A nanobody against ribosome-binding factor A

The surface this nanobody covers on ribosome-binding factor A, from the Parcubacteria group, runs from a helix through a glutamate-bearing loop and onto the neighbouring strands.

Target sequence, possibly one domain of the protein: MQFQRILRVNELLRKELSRIVLESVELPESVFVTIAQAVSSPDLQHAKIYVTIIPEERSQQALAVLSKNIFEIQQKLNKRLVMRPIPKIEFVMI

Starting nanobody: QVQLVESGGRLVQTGGSLRLSCAASGDVSSIKFVGWFRQAPGKEREFVAAIIRSDGTTYYADSVAGRFTISRDNAKNTVALQMNSLKPEDTAIYYCAAVLRRLKSNVFAYWGQGTQVTVSS

The two are predicted to dock like this:
Amino acid sequence: MQFQRILRVNELLRKELSRIVLESVELPESVFVTIAQAVSSPDLQHAKIYVTIIPEERSQQALAVLSKNIFEIQQKLNKRLVMRPIPKIEFVMI
Amino acid sequence: QVQLVESGGRLVQTGGSLRLSCAASGDVSSIKFVGWFRQAPGKEREFVAAIIRSDGTTYYADSVAGRFTISRDNAKNTVALQMNSLKPEDTAIYYCAAVLRRLKSNVFAYWGQGTQVTVSS
């Protein structure tokens, strides 16, 4: 049951963070972001958010923008989710 | 909102060809980009190809460049993925995904349910 909860949380993070980034994070028109996977720790305190960025030559720039905005992104995530704890997120290149 | 439905996945032989289709419904005028992604068992979802709805500009992953072609039919609100020279490593669930034009960044946030492609040796 706890493993199934972690999988449901990971999918929820992927979906909600996709919407938050789409709505709130300014990125160049030529840059495409996909949140490919979320991986939460067993205690749900932390999550790595694996992203794919296209084109590859812009990937470090886009990752830097996501990471620069991480406090605001985290606050929006916290407002959208009713669960507790809410994992502290970190964006990571796939 | 936007709904995406994939079709066309099936079993094919190595070296064969297959055409996938993605039908969009709902607020289709808001779609800016349509893309194809794939996920093999135990692996992360990976980018395959994308097309800009308005001008037809295409993007391809290196692993499929020259073998796969993405195309659009705006009148029918469909996007196709023509897959040629298929290899066993192309076996995956293929997902259609969309980016909407009224938002701050290009994020593939709307997804279909997927269609299975299996390439046998």
């Amino acid at each position: 049951m706890q493993f199934q909860r972690i999988l449901r949380v990971n999918e929820l993070l992927r979906k909600e963070l996709s919407r938050i980034v789409l709505e709130s994070v300014e990125l160049p028109e030529s840059v495409f972001v996909t949140i490919a996977q979320a991986v939460s720790s067993p205690d749900l305190q932390h999550a790595k958010i694996y992203v794919t960025i296209i084109p590859e030559e812009r990937s470090q720039q886009a990752l830097a923008v996501l990471s620069k905005n991480i406090f605001e992104i985290q606050q929006k995530l916290n407002k959208r989710l009713v669960m507790r704890p809410i994992p502290k997120i970190e964006f990571v290149m796939i | 909102q936007v709904q995406l439905v994939e079709s066309g996945g099936r079993l094919v032989q190595t070296g064969g060809s297959l055409r996938l289709s993605c039908a969009a419904s709902g607020d289709v005028s808001s779609i800016k980009f349509v893309g194809w992604f794939r996920q093999a068992p135990g692996k992360e979802r990976e980018f395959v190809a994308a097309i800009i709805r308005s001008d037809g500009t295409t993007y391809y992953a290196d692993s499929v460049a020259g073998r796969f072609t993405i195309s659009r039919d705006n009148a029918k609100n469909t996007v196709a993925l023509q897959m040629n020279s298929l290899k066993p490593e192309d076996t995956a669930i293929y997902y259609c995904a969309a980016v909407l034009r009224r938002l701050k960044s290009n994020v593939f946030a709307y997804w279909g349910q997927g269609t299975q492609v299996t390439v046998s040796s």

Residues are numbered sequentially along each chain, not by an antibody scheme. All structures and outcomes here are computed predictions of the interface, not measurements. Each round makes swaps in the nanobody and is compared with the parent, the best design so far.

Round 1 makes Y59F in CDR2, with L103G and S105R in CDR3. Tyr59 has no steady contact, Leu103 lies against target Leu22 and Glu23, and Ser105 hydrogen-bonds to the backbone of target Val21 and Val25. The modelled interaction gets weaker, and the parent stays. The variant cannot be placed reliably, though arginine may be too bulky for the serine's site.

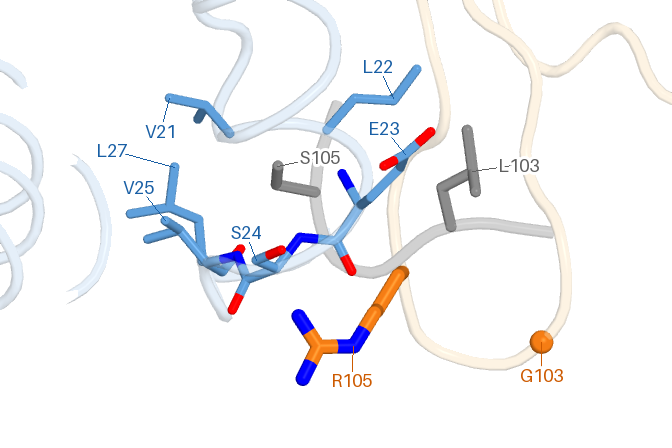
S105R and L103G overlaid on the parent's pose near target Val21 to Val25 and Leu27, with old side chains gray, new ones orange and target residues blue. Throughout, dashed lines are the polar contacts of just the one model drawn; a bond that most other predictions lack is treated as absent in the text.

Round 2 combines I52K in CDR2 with K104R and A109L in CDR3. Ile52 makes no lasting contact, Lys104 bonds backbone to backbone with target Leu22, and Ala109 only grazes the helix. The modelled interaction gets much stronger, and all three swaps carry forward. Lys52 forms a salt bridge with target Glu29, Arg104 adds one with Glu26 and a backbone bond to Leu27, and Leu109 rests on Ser18 and Arg19. Pairing the loop's acids and covering more helix could both contribute.

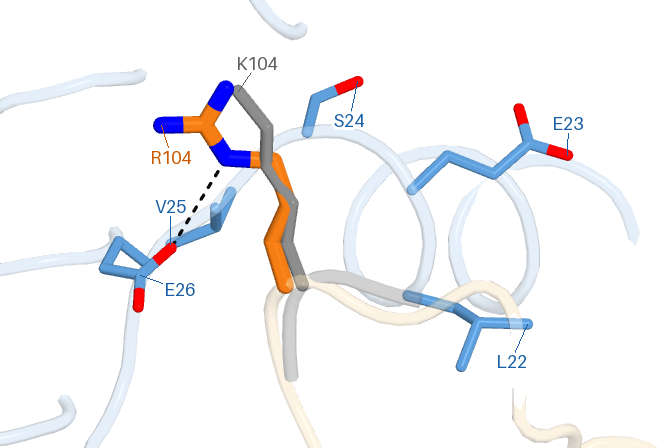
K104R beside target Leu22 to Glu26.

Round 3 tries K32H alone, in CDR1, where the lysine forms a salt bridge with target Glu29. The result is a stronger modelled interaction, and His32 is kept. The histidine hardly reaches Glu29, so the contacts do not explain the gain. With the binder's Lys52 already pairing with that acid, Lys32 may have been redundant.

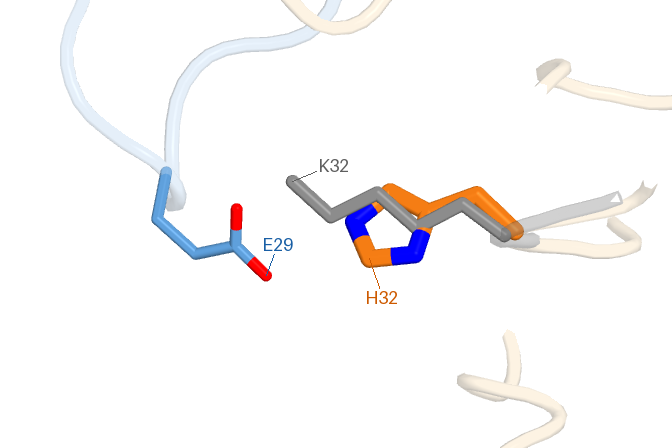
K32H beside target Glu29.

Round 4 makes F33H in CDR1, with L100F and R102N in CDR3. Phe33 touches target Glu29 and Phe32, and Leu100 brushes the helix. Arg102 forms salt bridges with target Glu26 and Glu29 and hydrogen-bonds to the Leu27 backbone. The modelled interaction weakens sharply, and the swaps are dropped. His33 keeps target Phe32, while Phe100 and Asn102 meet Leu22. Short, neutral asparagine supplies none of the arginine's bonds to the loop, a likely cost.

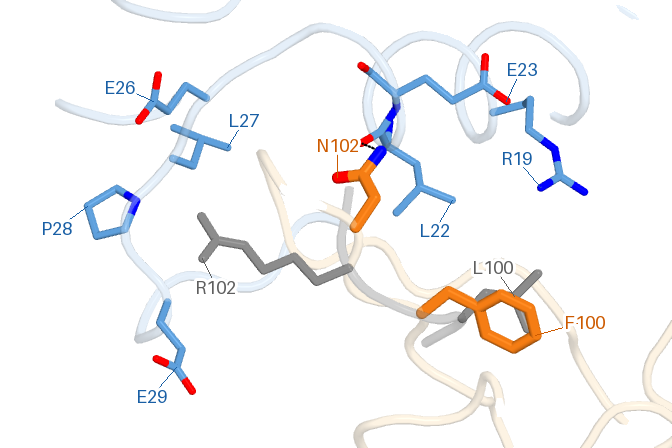
R102N and L100F with target Arg19, Leu22, Glu23 and Glu26 to Glu29.

Round 5 changes CDR3 with R104L, F108G and Y110D. Arg104 pairs with target Glu26, Phe108 touches Phe32 and bonds to the Val33 backbone, and Tyr110 hydrogen-bonds to Arg19. The parent stays, as the modelled interaction is far weaker. No dependable pose emerges, but losing a charge and an aromatic ring together could loosen CDR3.

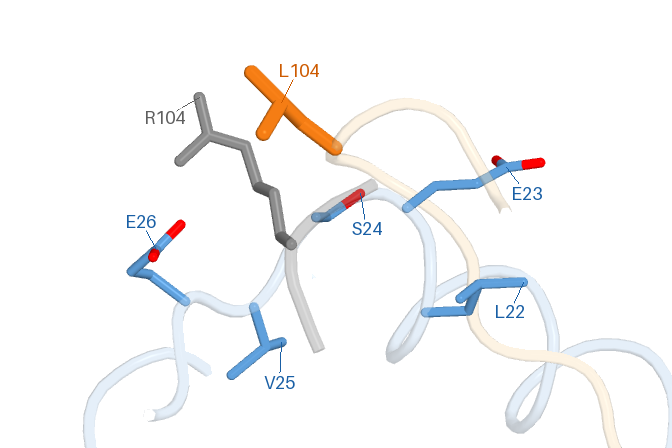
R104L overlaid on the parent's pose, with target Leu22 to Glu26.

Round 6 brings F33A, R101E and N106F. The binder's Phe33 touches target Glu29 and Phe32, and Arg101 in CDR3 skims Leu22. Asn106 touches target Phe32 and bonds to the backbone of Glu29 and Val33. The modelled interaction gets stronger, making this the parent. Phe106 keeps the Val33 bond and lies against Glu29 and Phe32, Ala33 still meets Phe32, and Glu101 stays peripheral. The binder's His32 now reaches target Phe32 and its Tyr59 reaches Ile54, although Lys52 loses its salt bridge. Shrinking residue 33 may make room for the ring at 106, but neither swap is isolated.

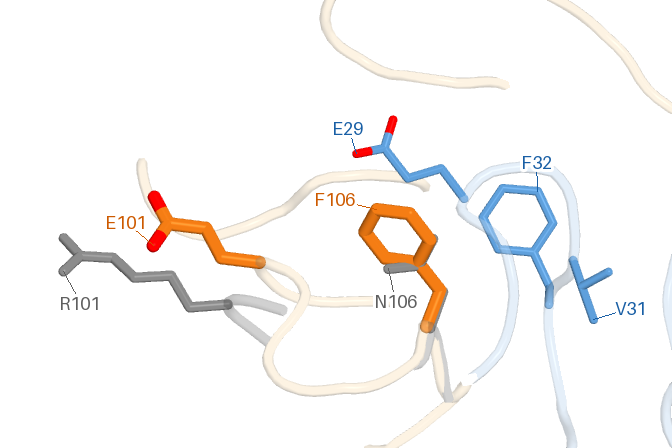
N106F and R101E with target Glu29, Val31 and Phe32.

Round 7 tests L103M, R104V and Y110E. Leu103 lies on target Leu22 and Glu23, Arg104 pairs with Glu26, and Tyr110 now only grazes Arg19. A much weaker modelled interaction follows, and nothing is kept. Met103 retains the leucine's contacts and Val104 the backbone bonds, while Glu110 finds no steady partner. Target Glu26 loses its salt bridges to both 104 and Arg102, which probably accounts for much of the drop.

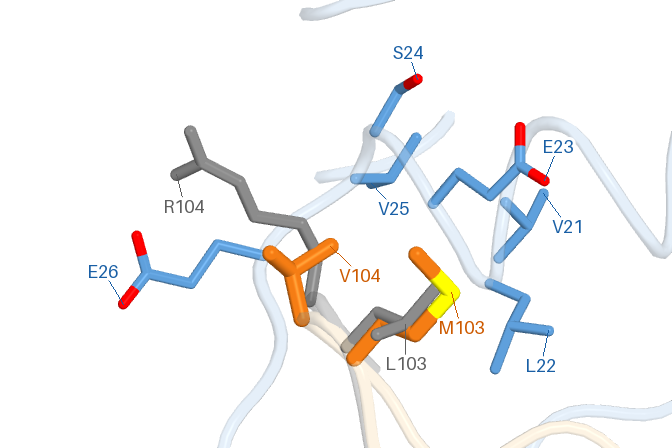
R104V and L103M along target Val21 to Glu26.

Round 8 makes F106V, F108Y and Y110W. Both phenylalanines touch target Phe32 and bond to the Val33 backbone, while Tyr110 sits near Arg19. The modelled interaction gets far weaker, leaving the parent in place. The binder's position becomes uncertain, so the cause is unclear; valine may cover Phe32 poorly, or the enlarged rings may not fit.

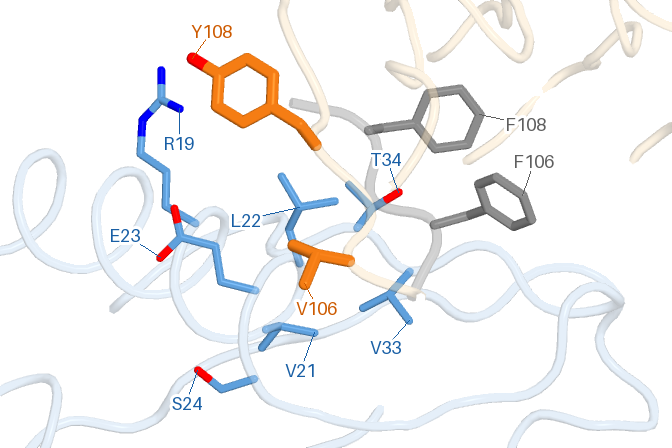
F106V and F108Y overlaid on the parent's pose, with target Arg19, Val21 to Ser24, Val33 and Thr34.

Round 9 makes only F106Y, at the ring lying against target Glu29 and Phe32. The modelled interaction is essentially unchanged, and Phe106 stays. Tyrosine makes the same contacts, including the Val33 backbone bond, so its hydroxyl appears tolerated but adds little.

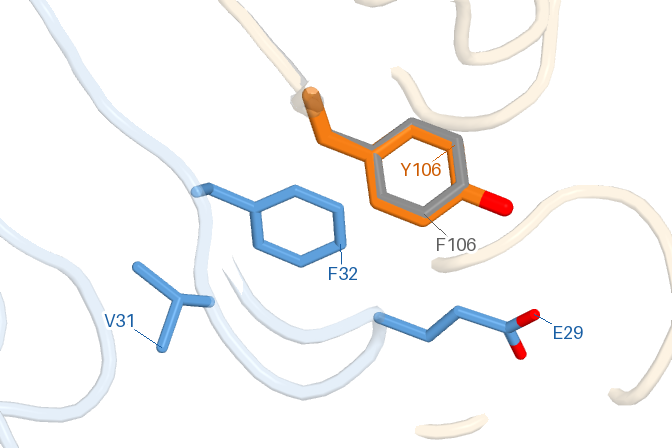
F106Y with target Glu29, Val31 and Phe32.

Round 10 combines Y59F, S105G and F106L. Tyr59 touches target Phe32 and Ile54, Ser105 bonds to the Val21 and Val25 backbone, and Phe106 covers Glu29 and Phe32. The modelled interaction is greatly weakened, and the set is discarded. With no trustworthy pose, one can only suggest that glycine makes CDR3 too flexible or that leucine replaces the flat ring poorly.

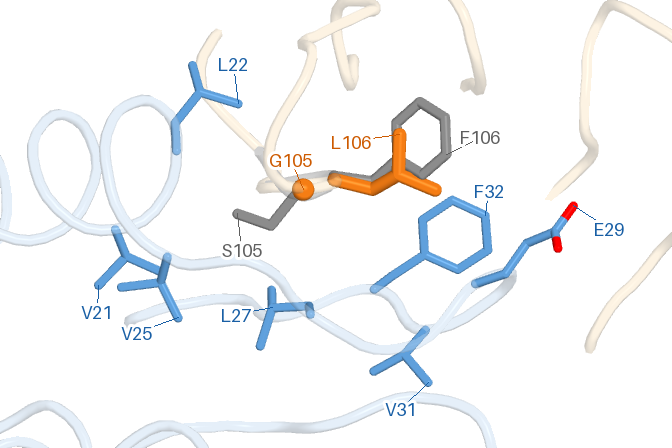
F106L and S105G with target Val21, Leu22, Val25, Leu27, Glu29, Val31 and Phe32.

Round 11 tries K52V, R102Q and L103F. Lys52 now rests on target Phe32, Arg102 bonds to Glu26 and the Leu27 backbone, and Leu103 meets Leu22 and Glu23. The modelled interaction gets much weaker, so the parent holds. Phe103 keeps the helix contacts, but Val52 scarcely reaches Phe32 and Gln102 has no steady contact. The binder's Arg104 and Leu109 also lose some packing. As in round 4, a neutral amide seems unable to secure the acidic loop.

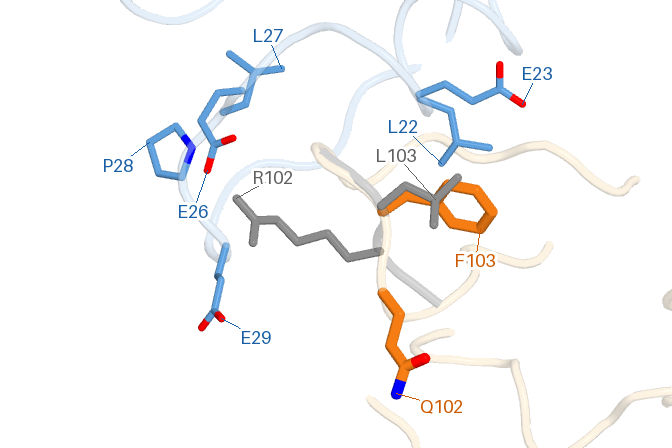
R102Q and L103F with target Leu22, Glu23 and Glu26 to Glu29.

Round 12 makes L103A, R104K and F106N, replacing residues that touch target Leu22 and Glu23, Glu26, and Glu29 and Phe32, respectively. The modelled interaction comes out weaker, and the swaps are not kept. Asn106 hydrogen-bonds to the target's Glu29 and Val31 backbone, and the binder's His32 gains a bond to Glu29. However, Ala103 largely leaves the helix, and neither Lys104 nor Arg102 pairs with Glu26. These losses probably outweigh the new bonds.

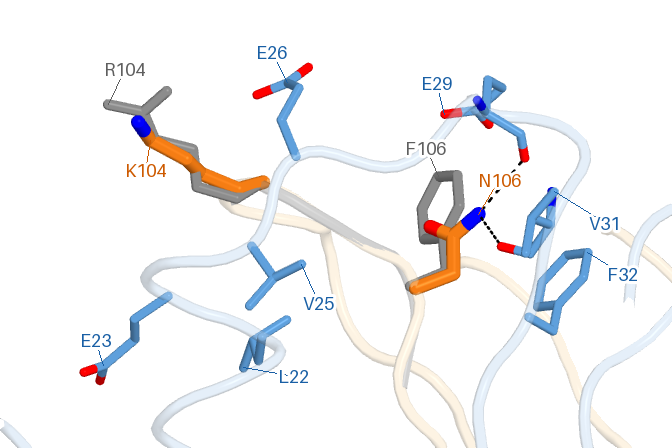
R104K and F106N with target Leu22, Glu23, Val25, Glu26, Glu29, Val31 and Phe32.

Round 13 tests A33M alone, where the alanine touches target Phe32. The modelled interaction gets far weaker, and Ala33 stays. Methionine still meets Phe32, but the binder's Tyr59 and Phe108 lose it, and Arg104 no longer lies against Glu26. Crowding is a likely reason. Earlier parents accommodated Phe33 alongside Asn106, so the shortage of room may depend on having Phe106.

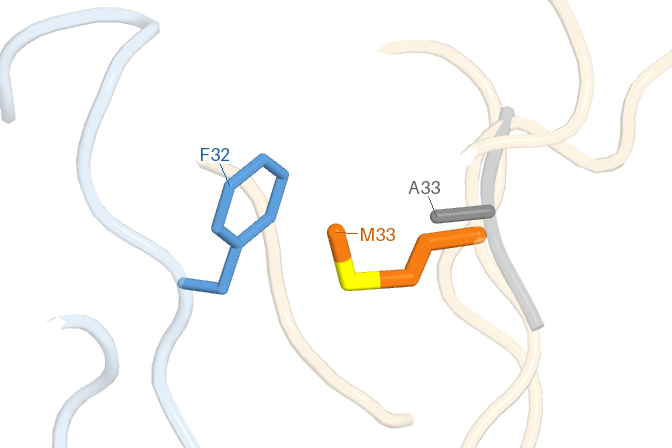
A33M beside target Phe32.

Round 14 combines Y59V, L103R and R104L. Tyr59 touches target Phe32 and Ile54, Leu103 lies on the helix, and Arg104 pairs with Glu26. The parent is retained over a much weaker modelled interaction. The prediction settles on no reliable placement, though removing the ring at 59 and the charge at 104 could loosen separate parts of the interface.

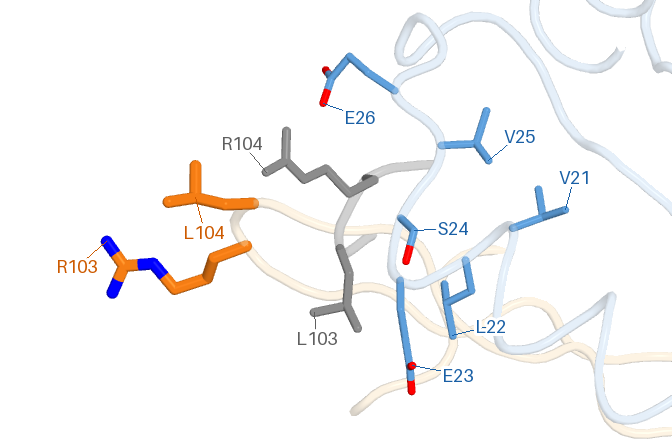
R104L and L103R overlaid on the parent's pose, along target Val21 to Glu26.

Round 15 makes L103R, R104K and S105A. Leu103 touches target Leu22 and Glu23, Arg104 pairs with Glu26, and Ser105 bonds to the Val21 and Val25 backbone. The modelled interaction holds about level, and the parent stays. Arg103 gains a salt bridge with target Glu23 but approaches the like-charged Arg19. Lys104 keeps the Glu26 bridge, and Ala105 nestles against Val21 and Leu27 with a backbone bond to Leu22. Gains and losses may cancel, and the serine's hydroxyl appears dispensable in this setting.

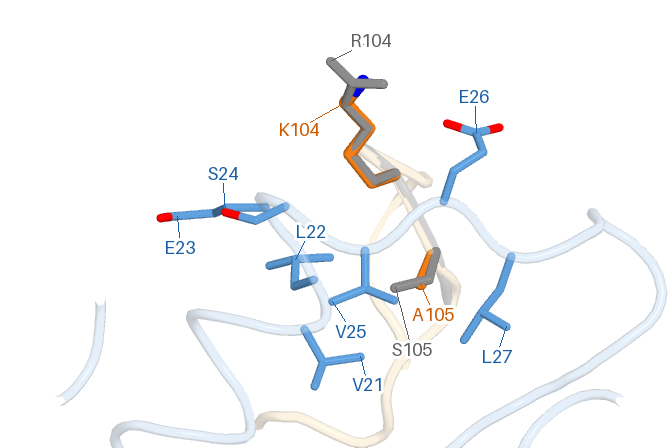
R104K and S105A along target Val21 to Leu27.

Round 16 brings K52L, R104M and S105V. Lys52 touches target Phe32, Arg104 pairs with Glu26, and Ser105 sits against Leu27. The modelled interaction weakens greatly, and none is adopted. The pose is too uncertain to read, but methionine cannot form a salt bridge and branched valine may crowd the serine's site.

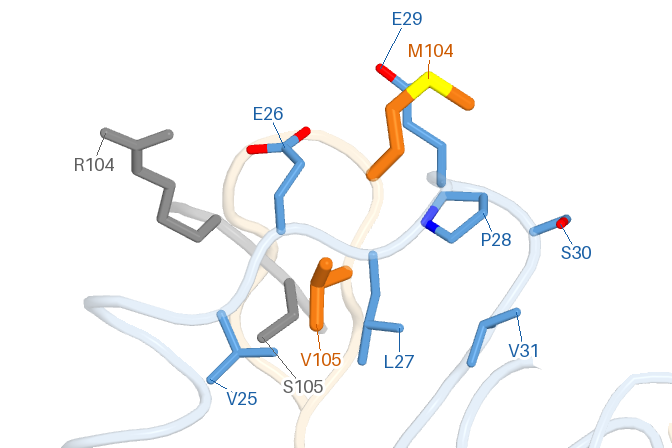
R104M and S105V overlaid on the parent's pose, along target Val25 to Val31.

Round 17 makes R104S, F106L and Y110F. Arg104 pairs with target Glu26, Phe106 covers Glu29 and Phe32, and Tyr110 skims Arg19. The modelled interaction gets far weaker, and the parent stays. There is no credible pose to inspect; giving up both the charge at 104 and the ring at 106 is a plausible cause.

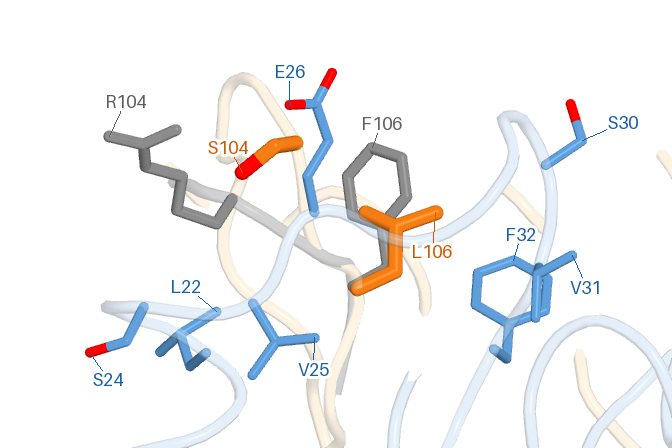
R104S and F106L with target Leu22, Ser24 to Glu26 and Ser30 to Phe32.

The best design overall is the parent from round 6, carrying K32H, F33A, I52K, R101E, K104R, N106F and A109L. Its modelled interaction is far stronger than the starting design's, and its interface is predicted with confidence.

Final nanobody: QVQLVESGGRLVQTGGSLRLSCAASGDVSSIHAVGWFRQAPGKEREFVAAIKRSDGTTYYADSVAGRFTISRDNAKNTVALQMNSLKPEDTAIYYCAAVLERLRSFVFLYWGQGTQVTVSS

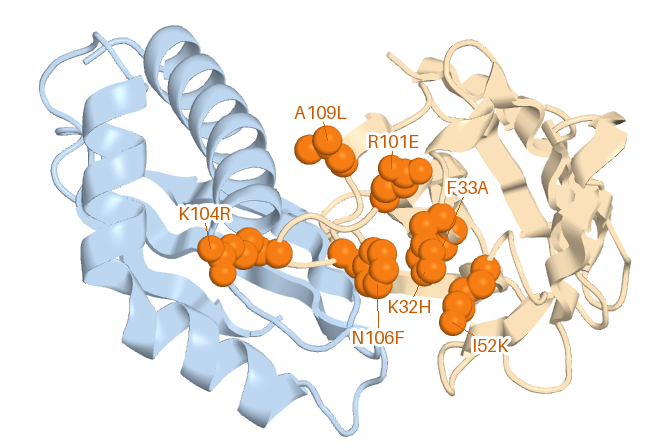
The final complex, with the target pale blue, the binder pale orange and side chains that differ from the start as orange spheres.

The predictions favor a CDR3 that bonds to the target's exposed backbone at Leu22, Leu27 and Val33 while pairing with Glu26. That means arginine at binder position 102 and a positive residue at 104, with arginine better supported than lysine. Position 105 suits small serine or alanine, 103 a long side chain over target Leu22 and Glu23, and Val107 and Leu109 cover the helix near Ser18. Around target Phe32, they favor phenylalanine or tyrosine at 106, alanine at 33 and histidine over lysine at 32, supported by Lys52, Tyr59 and Phe108.

They disfavor methionine at 33 and designs with neutral residues at 102 or 104. Glycine or larger residues at 105, valine or leucine at 106, and replacements for Tyr59, Phe108 or Tyr110 also appear only in designs predicted to be weaker. Apart from A33M, these all came with other swaps, so their individual costs remain uncertain.